The target is the Type I restriction enzyme R protein N-terminal domain-containing protein of Candidatus Ornithobacterium hominis.

Target sequence: MEDDAKNFLSLEKKGNKIYCAARKIWLVRTPEEEVRQHFILWLSQELGYPISLMQAEKKVNQRVAHRFDLFIQAKQKIILCEFKAPKIIIDQSVLNQIIRYQPQVNADYFLLSNGVETLIFFVDKKLRKIKALENLPNYHQL

Starting nanobody binder, numbered sequentially along the chain: DVQLQASGGGSVQAGGSLRLSCVASQNISSDAGVGWYRQVPGSQRERVALIMGDIPGYAGSVEGRFTISRDNAKNSIYLQMNNLKPEDSAVYYCRAWNKDDYWGQGTQVTVSS

The two are predicted to dock like this:
């Protein structure tokens, strides 16, 4: 991390708790929560997504128990994120989970990460295809 | 215990083609992700291509030139590399993953000017 510029990427930790900027609450500090909080800050500070547009632990709808780790609605685009602890492999079951709920959410992008490896997918709704991407667009490119 | 064996590397002139193969010692679940990674000495291993949920993805530096594929009946993963450039020179590693993570031993690709 760069010295002063990386202060915005520094996670707020206090004992066994970690602060979630999206929910404005202190949570139990787990490896998965550290990954989630890192990406919330990264999306805001490096890619420019306003934190006010992010919803952590968002329910798919009232009838489905599944919650998305992070949901971002920026203008006309929806980005869904799923996070895992660093030692958990991001496998096809994680992707399948997001795809299963796509008819209800109509996301444009999926971001899956364990902090070690990040997989990004674009949903091309015109061609009805999903394509893996190297990078997520920043907020101004949407 | 799954073992992956990569092959098909070699030396080729710029603009040439190579096809890498990776054979698993036993059946890899169709639910497993598969990929090819490469590494130049002194650098971190980088992802070159993957297939997850039947969705292929490529690093920007190889898109349009490389094609990843898998043949589940043969427990095999392939990387077709066309229009090779000197910067593609590296050891290429295949990978298959689900709950467990399996890596091949690597195969050297050397592209001369």
């Amino acid at each position: 991390m760069e010295d002063d510029a990386k202060n915005f990427l520094s996670l707020e930790k206090k004992g066994n708790k970690i602060y979630c900027a999206a929910r404005k609450i202190w949570l139990v500090r787990t490896p998965e929560e550290e990954v989630r909080q890192h990406f919330i800050l990264w999306l805001s500070q490096e890619l420019g997504y306003p934190i006010s547009l992010m919803q952590a632990e968002k329910k798919v709808n009232q009838r489905v128990a599944h919650r998305f780790d992070l949901f971002i609605q920026a203008k006309q685009k929806i980005i869904l994120c799923e996070f895992k602890a660093p030692k958990i492999i991001i496998d096809q079951s994680v992707l399948n989970q997001i795809i299963r709920y796509q008819p209800q959410v109509n996301a444009d992008y999926f971001l899956l990460s364990n902090g070690v490896e990040t997989l990004i997918f674009f949903v091309d709704k015109k061609l009805r295809k999903i394509k893996a991407l190297e990078n997520l667009p920043n907020y101004h490119q949407l | 215990d799954v073992q992956l064996q990569a092959s098909g590397g070699g030396s080729v002139q710029a603009g040439g083609s190579l096809r890498l193969s990776c054979v698993a010692s036993q059946n890899i679940s169709s639910d497993a992700g598969v990929g090819w990674y490469r590494q130049v000495p002194g650098s971190q291993r980088e992802r070159v291509a993957l297939i997850m949920g039947d969705i292929p993805g490529y690093a920007g530096s190889v898109e349009g030139r490389f094609t990843i594929s898998r043949d589940n009946a043969k427990n095999s993963i392939y990387l077709q590399m066309n229009n090779l450039k000197p910067e593609d020179s590296a050891v290429y590693y295949c990978r298959a993953w689900n709950k467990d993570d399996y890596w091949g031993q690597g195969t050297q690709v050397t592209v001369s000017s």

All structures and changes in binding described here are computed predictions, not measurements.

## Design 1: p.Arg95Gly

Problem: In the starting binder, our first working design, Arg95 of CDR3 forms a salt bridge with target Glu117. Would you expect p.Arg95Gly to loosen the binder's hold?

Solution: Yes, the predicted hold is far looser, and no reliable bound pose emerges. Glycine has no side chain to pair with Glu117, so the lost charge pair is a likely cause.

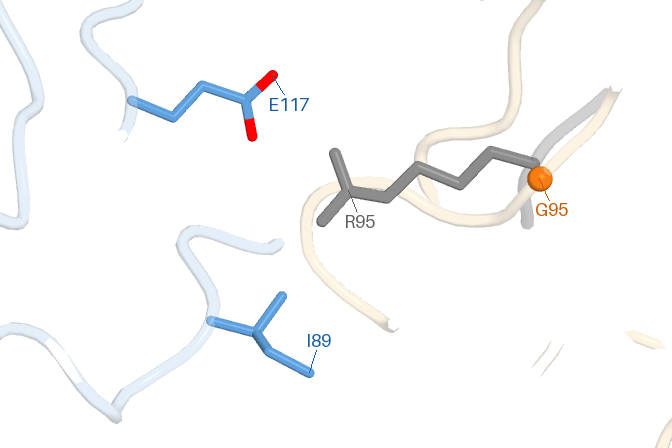
The p.Arg95Gly variant overlaid on the earlier pose, with the old side chain in gray, the new residue in orange, and target Ile89 and Glu117 in blue. Here and below, any dashes link polar atoms that lie close in one sampled model; the text goes by what most predictions agree on, which may be fewer bonds.

## Design 2: p.Ala32Gly

Problem: Binder Ala32, in CDR1, has no consistent contact with the target. If we swap in p.Ala32Gly, does the binder hold on any differently?

Solution: Yes, it is predicted to lose much of its hold, and it cannot be placed with confidence. Contacts do not explain this. Removing the methyl group may leave the loop too flexible.

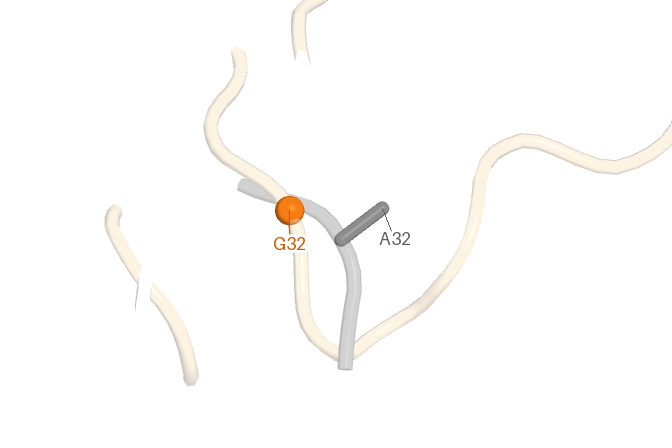
The site of p.Ala32Gly, with no target residue near enough to draw.

## Design 3: p.Asn98Ile

Problem: Binder Asn98, in CDR3, only grazes target Ile89 and Asp91. Is binding impaired by p.Asn98Ile?

Solution: Yes, predicted binding is severely impaired, with no convincing arrangement of the complex. Asparagine is polar and fits tight turns, so a nonpolar side chain that branches next to the backbone may distort CDR3.

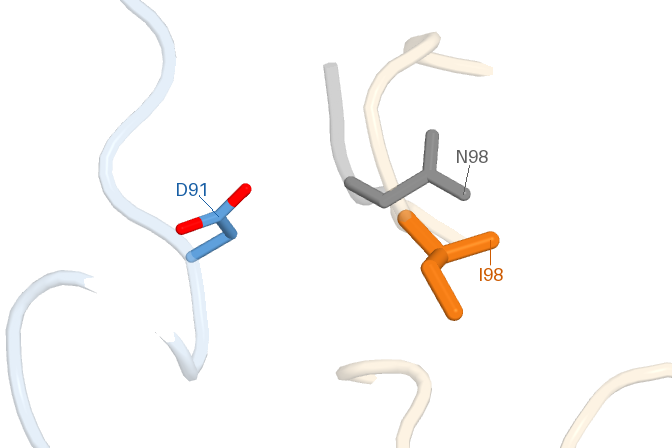
The p.Asn98Ile mutation with target Asp91.

## Design 4: p.Gly57Asp

Problem: Binder Gly57, in CDR2, makes slight contact with target Ala132. Would you expect p.Gly57Asp to weaken the hold?

Solution: Yes, the modelled hold is much weaker, and the binder's placement becomes uncertain. There may be too little room for a side chain here, particularly a charged one that needs water or a polar partner.

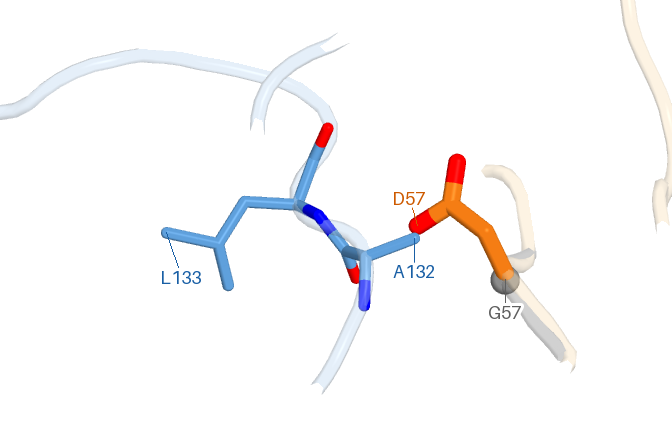
The p.Gly57Asp variant overlaid on the earlier pose, with target Ala132 and Leu133.

## Design 5: p.Asp31Leu

Problem: Binder Asp31, in CDR1, brushes target Gln92. With p.Asp31Leu swapped in, does the binder hold on any differently?

Solution: Yes, its predicted hold falls sharply, and no dependable pose is found. So light a contact hardly explains the loss, but aspartate may help shape CDR1 in a way that nonpolar leucine cannot.

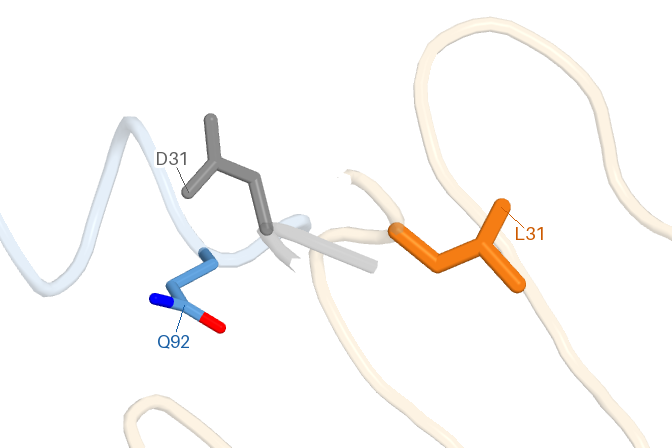
The p.Asp31Leu variant overlaid on the earlier pose, with target Gln92.

## Design 6: p.Asp100Gly

Problem: Binder Asp100, in CDR3, lies just within reach of target Ile89. Is binding impaired by p.Asp100Gly?

Solution: Yes, computed binding is greatly impaired. Glycine keeps the same faint contact, so the cause may lie within the binder, perhaps in a more mobile CDR3.

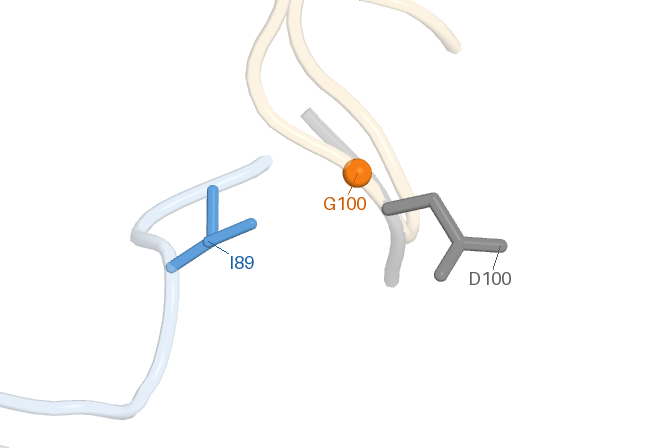
The p.Asp100Gly mutation with target Ile89.

## Design 7: p.Asp101Glu

Problem: Binder Asp101, in CDR3, rests against target Ile89. Would you expect p.Asp101Glu to loosen the hold?

Solution: No, it tightens the predicted hold, and the mutation joins the working design. Glu101 still rests against Ile89 and gains no new partner. Its extra methylene may fit that nonpolar side chain better while keeping the charge farther away.

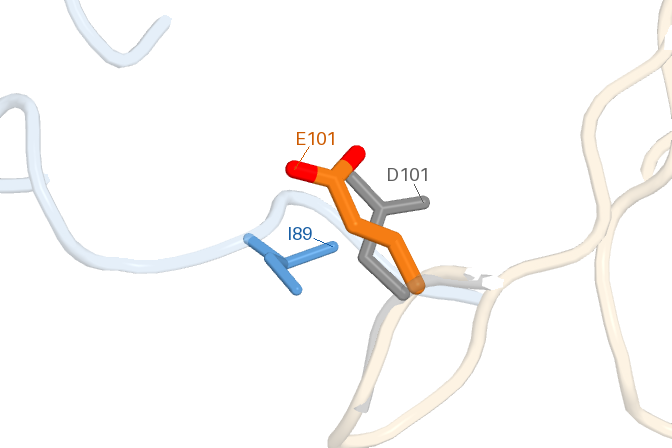
The p.Asp101Glu mutation with target Ile89.

## Design 8: p.Gly53Tyr

Problem: Binder Gly53, in CDR2, hydrogen-bonds through its backbone to target Gln92. If we swap in p.Gly53Tyr, does the hold change?

Solution: Yes, the binder is predicted to hold on far less well. Yet Tyr53 keeps the backbone bond, lies against target Leu95, Asn96 and Ile99, and hydrogen-bonds to Asn96. Binder Asp31 also gains a backbone hydrogen bond to Gln92. Accommodating the bulky ring may cost more than these contacts repay.

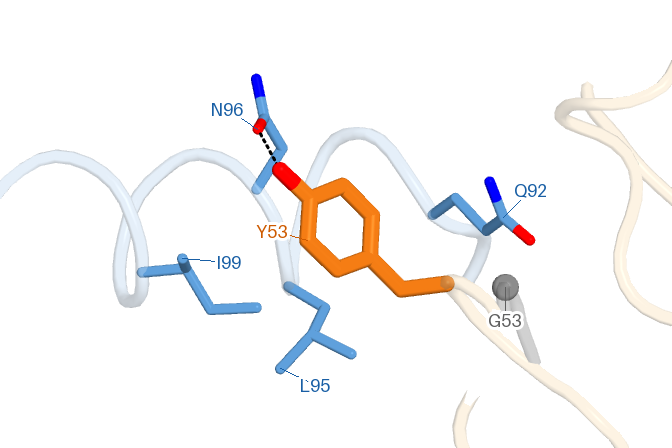
The p.Gly53Tyr mutation with target Gln92, Leu95, Asn96 and Ile99.

## Design 9: p.Trp97Phe

Problem: Binder Trp97, in CDR3, sits against target Ile89 and Asp91 and hydrogen-bonds to the backbone of target Ile90. Is binding impaired by p.Trp97Phe?

Solution: No, predicted binding is about the same. Phenylalanine loses the hydrogen bond but still covers Ile89 and Asp91, suggesting that the aromatic packing matters more. With no clear gain, the working design keeps Trp97.

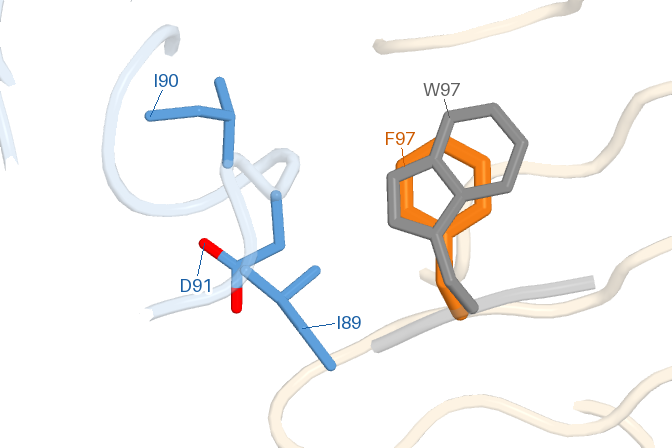
The p.Trp97Phe mutation with target Ile89, Ile90 and Asp91.

## Design 10: p.Ala59Asp

Problem: Binder Ala59, in CDR2, makes glancing contact with target Glu134. Would you expect p.Ala59Asp to loosen the hold?

Solution: Yes, the computed hold loosens greatly. Asp59 places a negative charge close to that of Glu134, and repulsion between them is the likely reason.

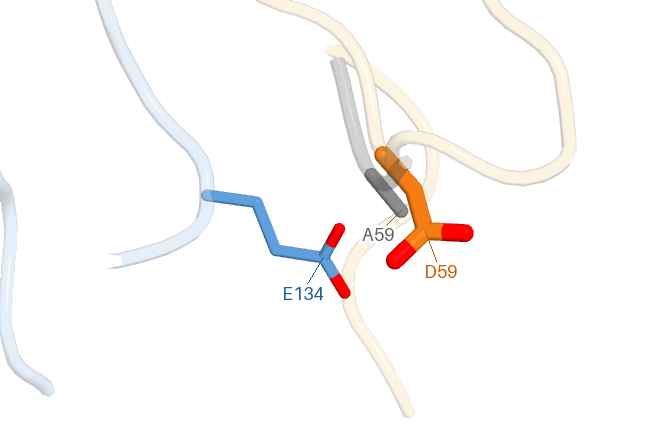
The p.Ala59Asp mutation with target Glu134.

## Design 11: p.Gly53Ala

Problem: The working design still has Gly53 in CDR2, with its backbone hydrogen bond to target Gln92. If we swap in p.Gly53Ala, does the binder hold on any differently?

Solution: Yes, it is predicted to hold on better, and Ala53 joins Glu101 in the working design. Alanine keeps the bond and also nestles against Gln92, while binder Arg47 gains packing against target Glu117. A methyl group seems to fit a space where tyrosine is too large, and it may also steady the backbone.

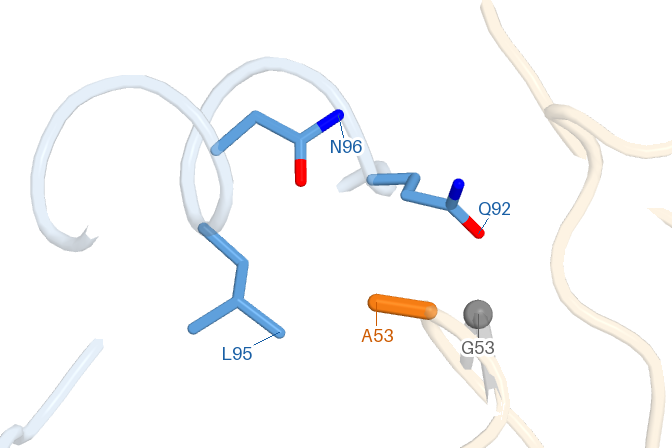
The p.Gly53Ala mutation with target Gln92, Leu95 and Asn96.

## Design 12: p.Ala59Gln

Problem: Binder Ala59, in CDR2, still skims target Glu134. Is binding impaired by p.Ala59Gln?

Solution: No, modelled binding is roughly preserved, and the working design keeps Ala59. Glutamine meets Glu134 just as lightly. Because this larger, neutral residue is tolerated, the trouble with aspartate is more likely charge than size.

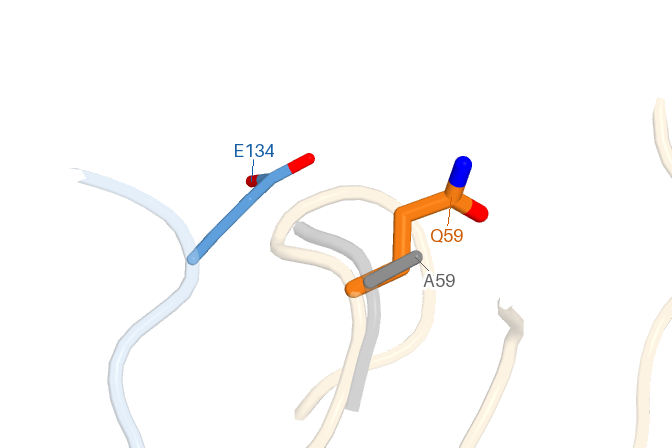
The p.Ala59Gln mutation with target Glu134.

## Design 13: p.Asn98Val

Problem: Binder Asn98, in CDR3, remains in marginal contact with target Ile89 and Asp91. Would you expect p.Asn98Val to weaken the hold?

Solution: Yes, the predicted hold is far weaker, and the complex has no well-defined pose. Valine is smaller than isoleucine but also nonpolar and beta-branched. Either property could disturb this loop, and the two designs do not separate them.

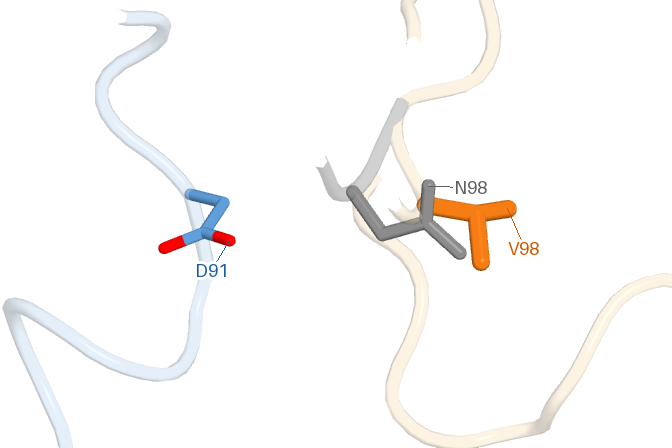
The p.Asn98Val variant overlaid on the earlier pose, with target Asp91.

## Design 14: p.Ser30Leu

Problem: Binder Ser30, in CDR1, only just reaches target Gln92. Does swapping in p.Ser30Leu change the hold?

Solution: Not really; the predicted hold is much as before, so Ser30 stays. Leucine's contact with Gln92 is equally slight. This position probably lies at the rim of the interface, where a larger side chain finds little to touch.

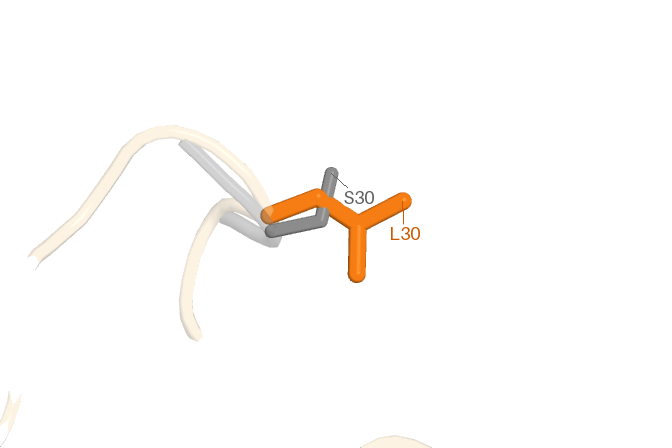
The site of p.Ser30Leu, with no target residue near enough to draw.

## Design 15: p.Gly33Ser

Problem: Binder Gly33, in CDR1, grazes target Gln92. Is binding impaired by p.Gly33Ser?

Solution: Not at all; predicted binding is enhanced, and Ser33 enters the working design. Serine also only grazes Gln92, so its contacts do not explain the gain. It may help by limiting the flexibility of CDR1.

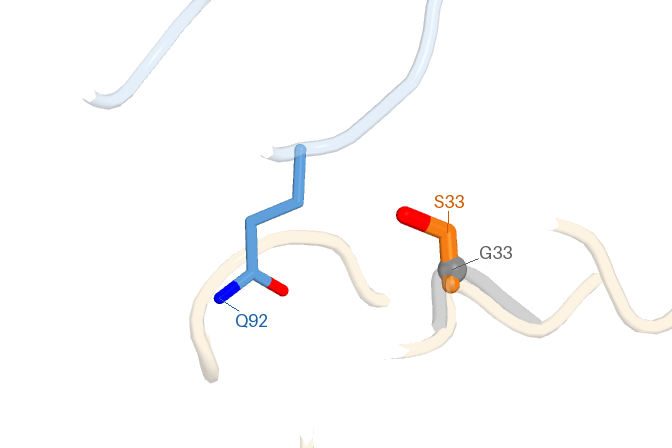
The p.Gly33Ser mutation with target Gln92.

## What this target wants from a binder

The best design overall carries p.Gly33Ser/p.Gly53Ala/p.Asp101Glu. It is predicted to bind far better than the starting binder, and its interface is modelled with confidence.

Final sequence: DVQLQASGGGSVQAGGSLRLSCVASQNISSDASVGWYRQVPGSQRERVALIMADIPGYAGSVEGRFTISRDNAKNSIYLQMNNLKPEDSAVYYCRAWNKDEYWGQGTQVTVSS

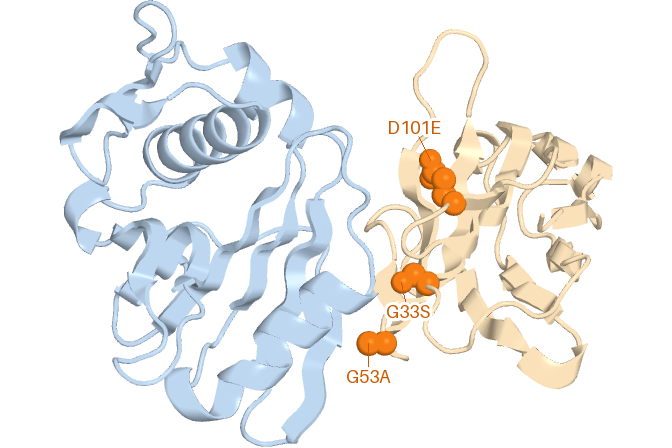
The whole final complex, with the target in pale blue, the binder in pale orange, and side chains that differ from the start as orange spheres.

The predictions favor a binder that surrounds target Glu117 with positive and polar groups. Binder Arg95 and framework Arg47 form salt bridges with it, and framework Tyr37 adds a hydrogen bond. Arg47 also hydrogen-bonds to the backbone of target Thr118, and the backbone of binder Gly60 to target Glu134.

Nonpolar side chains supply much of the modelled packing. Binder Met52 lies against target Asp91, Gln92, Leu95 and Leu119, and binder Ile55 against target Phe121, Ile130 and Lys131, though neither position is varied here. In the final complex, binder Lys99 also forms a salt bridge with target Asp91 and a hydrogen bond with target Ser93, while the starting salt bridge from binder Glu63 to target Lys131 no longer appears. Neither shift can be assigned to a single mutation.

Against target Ile89, the predictions favor an aromatic ring at binder position 97 and glutamate over aspartate at 101. Near target Gln92, they favor small side chains over glycine: alanine at binder position 53 and serine at 33.

On the binder, they disfavor a bulky ring at 53, aspartate at 57 or 59, leucine at 31, branched nonpolar residues at 98, and glycine at 32, 95 or 100. Overall, they favor keeping the charge pairs at target Glu117 and making small additions to the loops, with care even at positions that scarcely reach the target.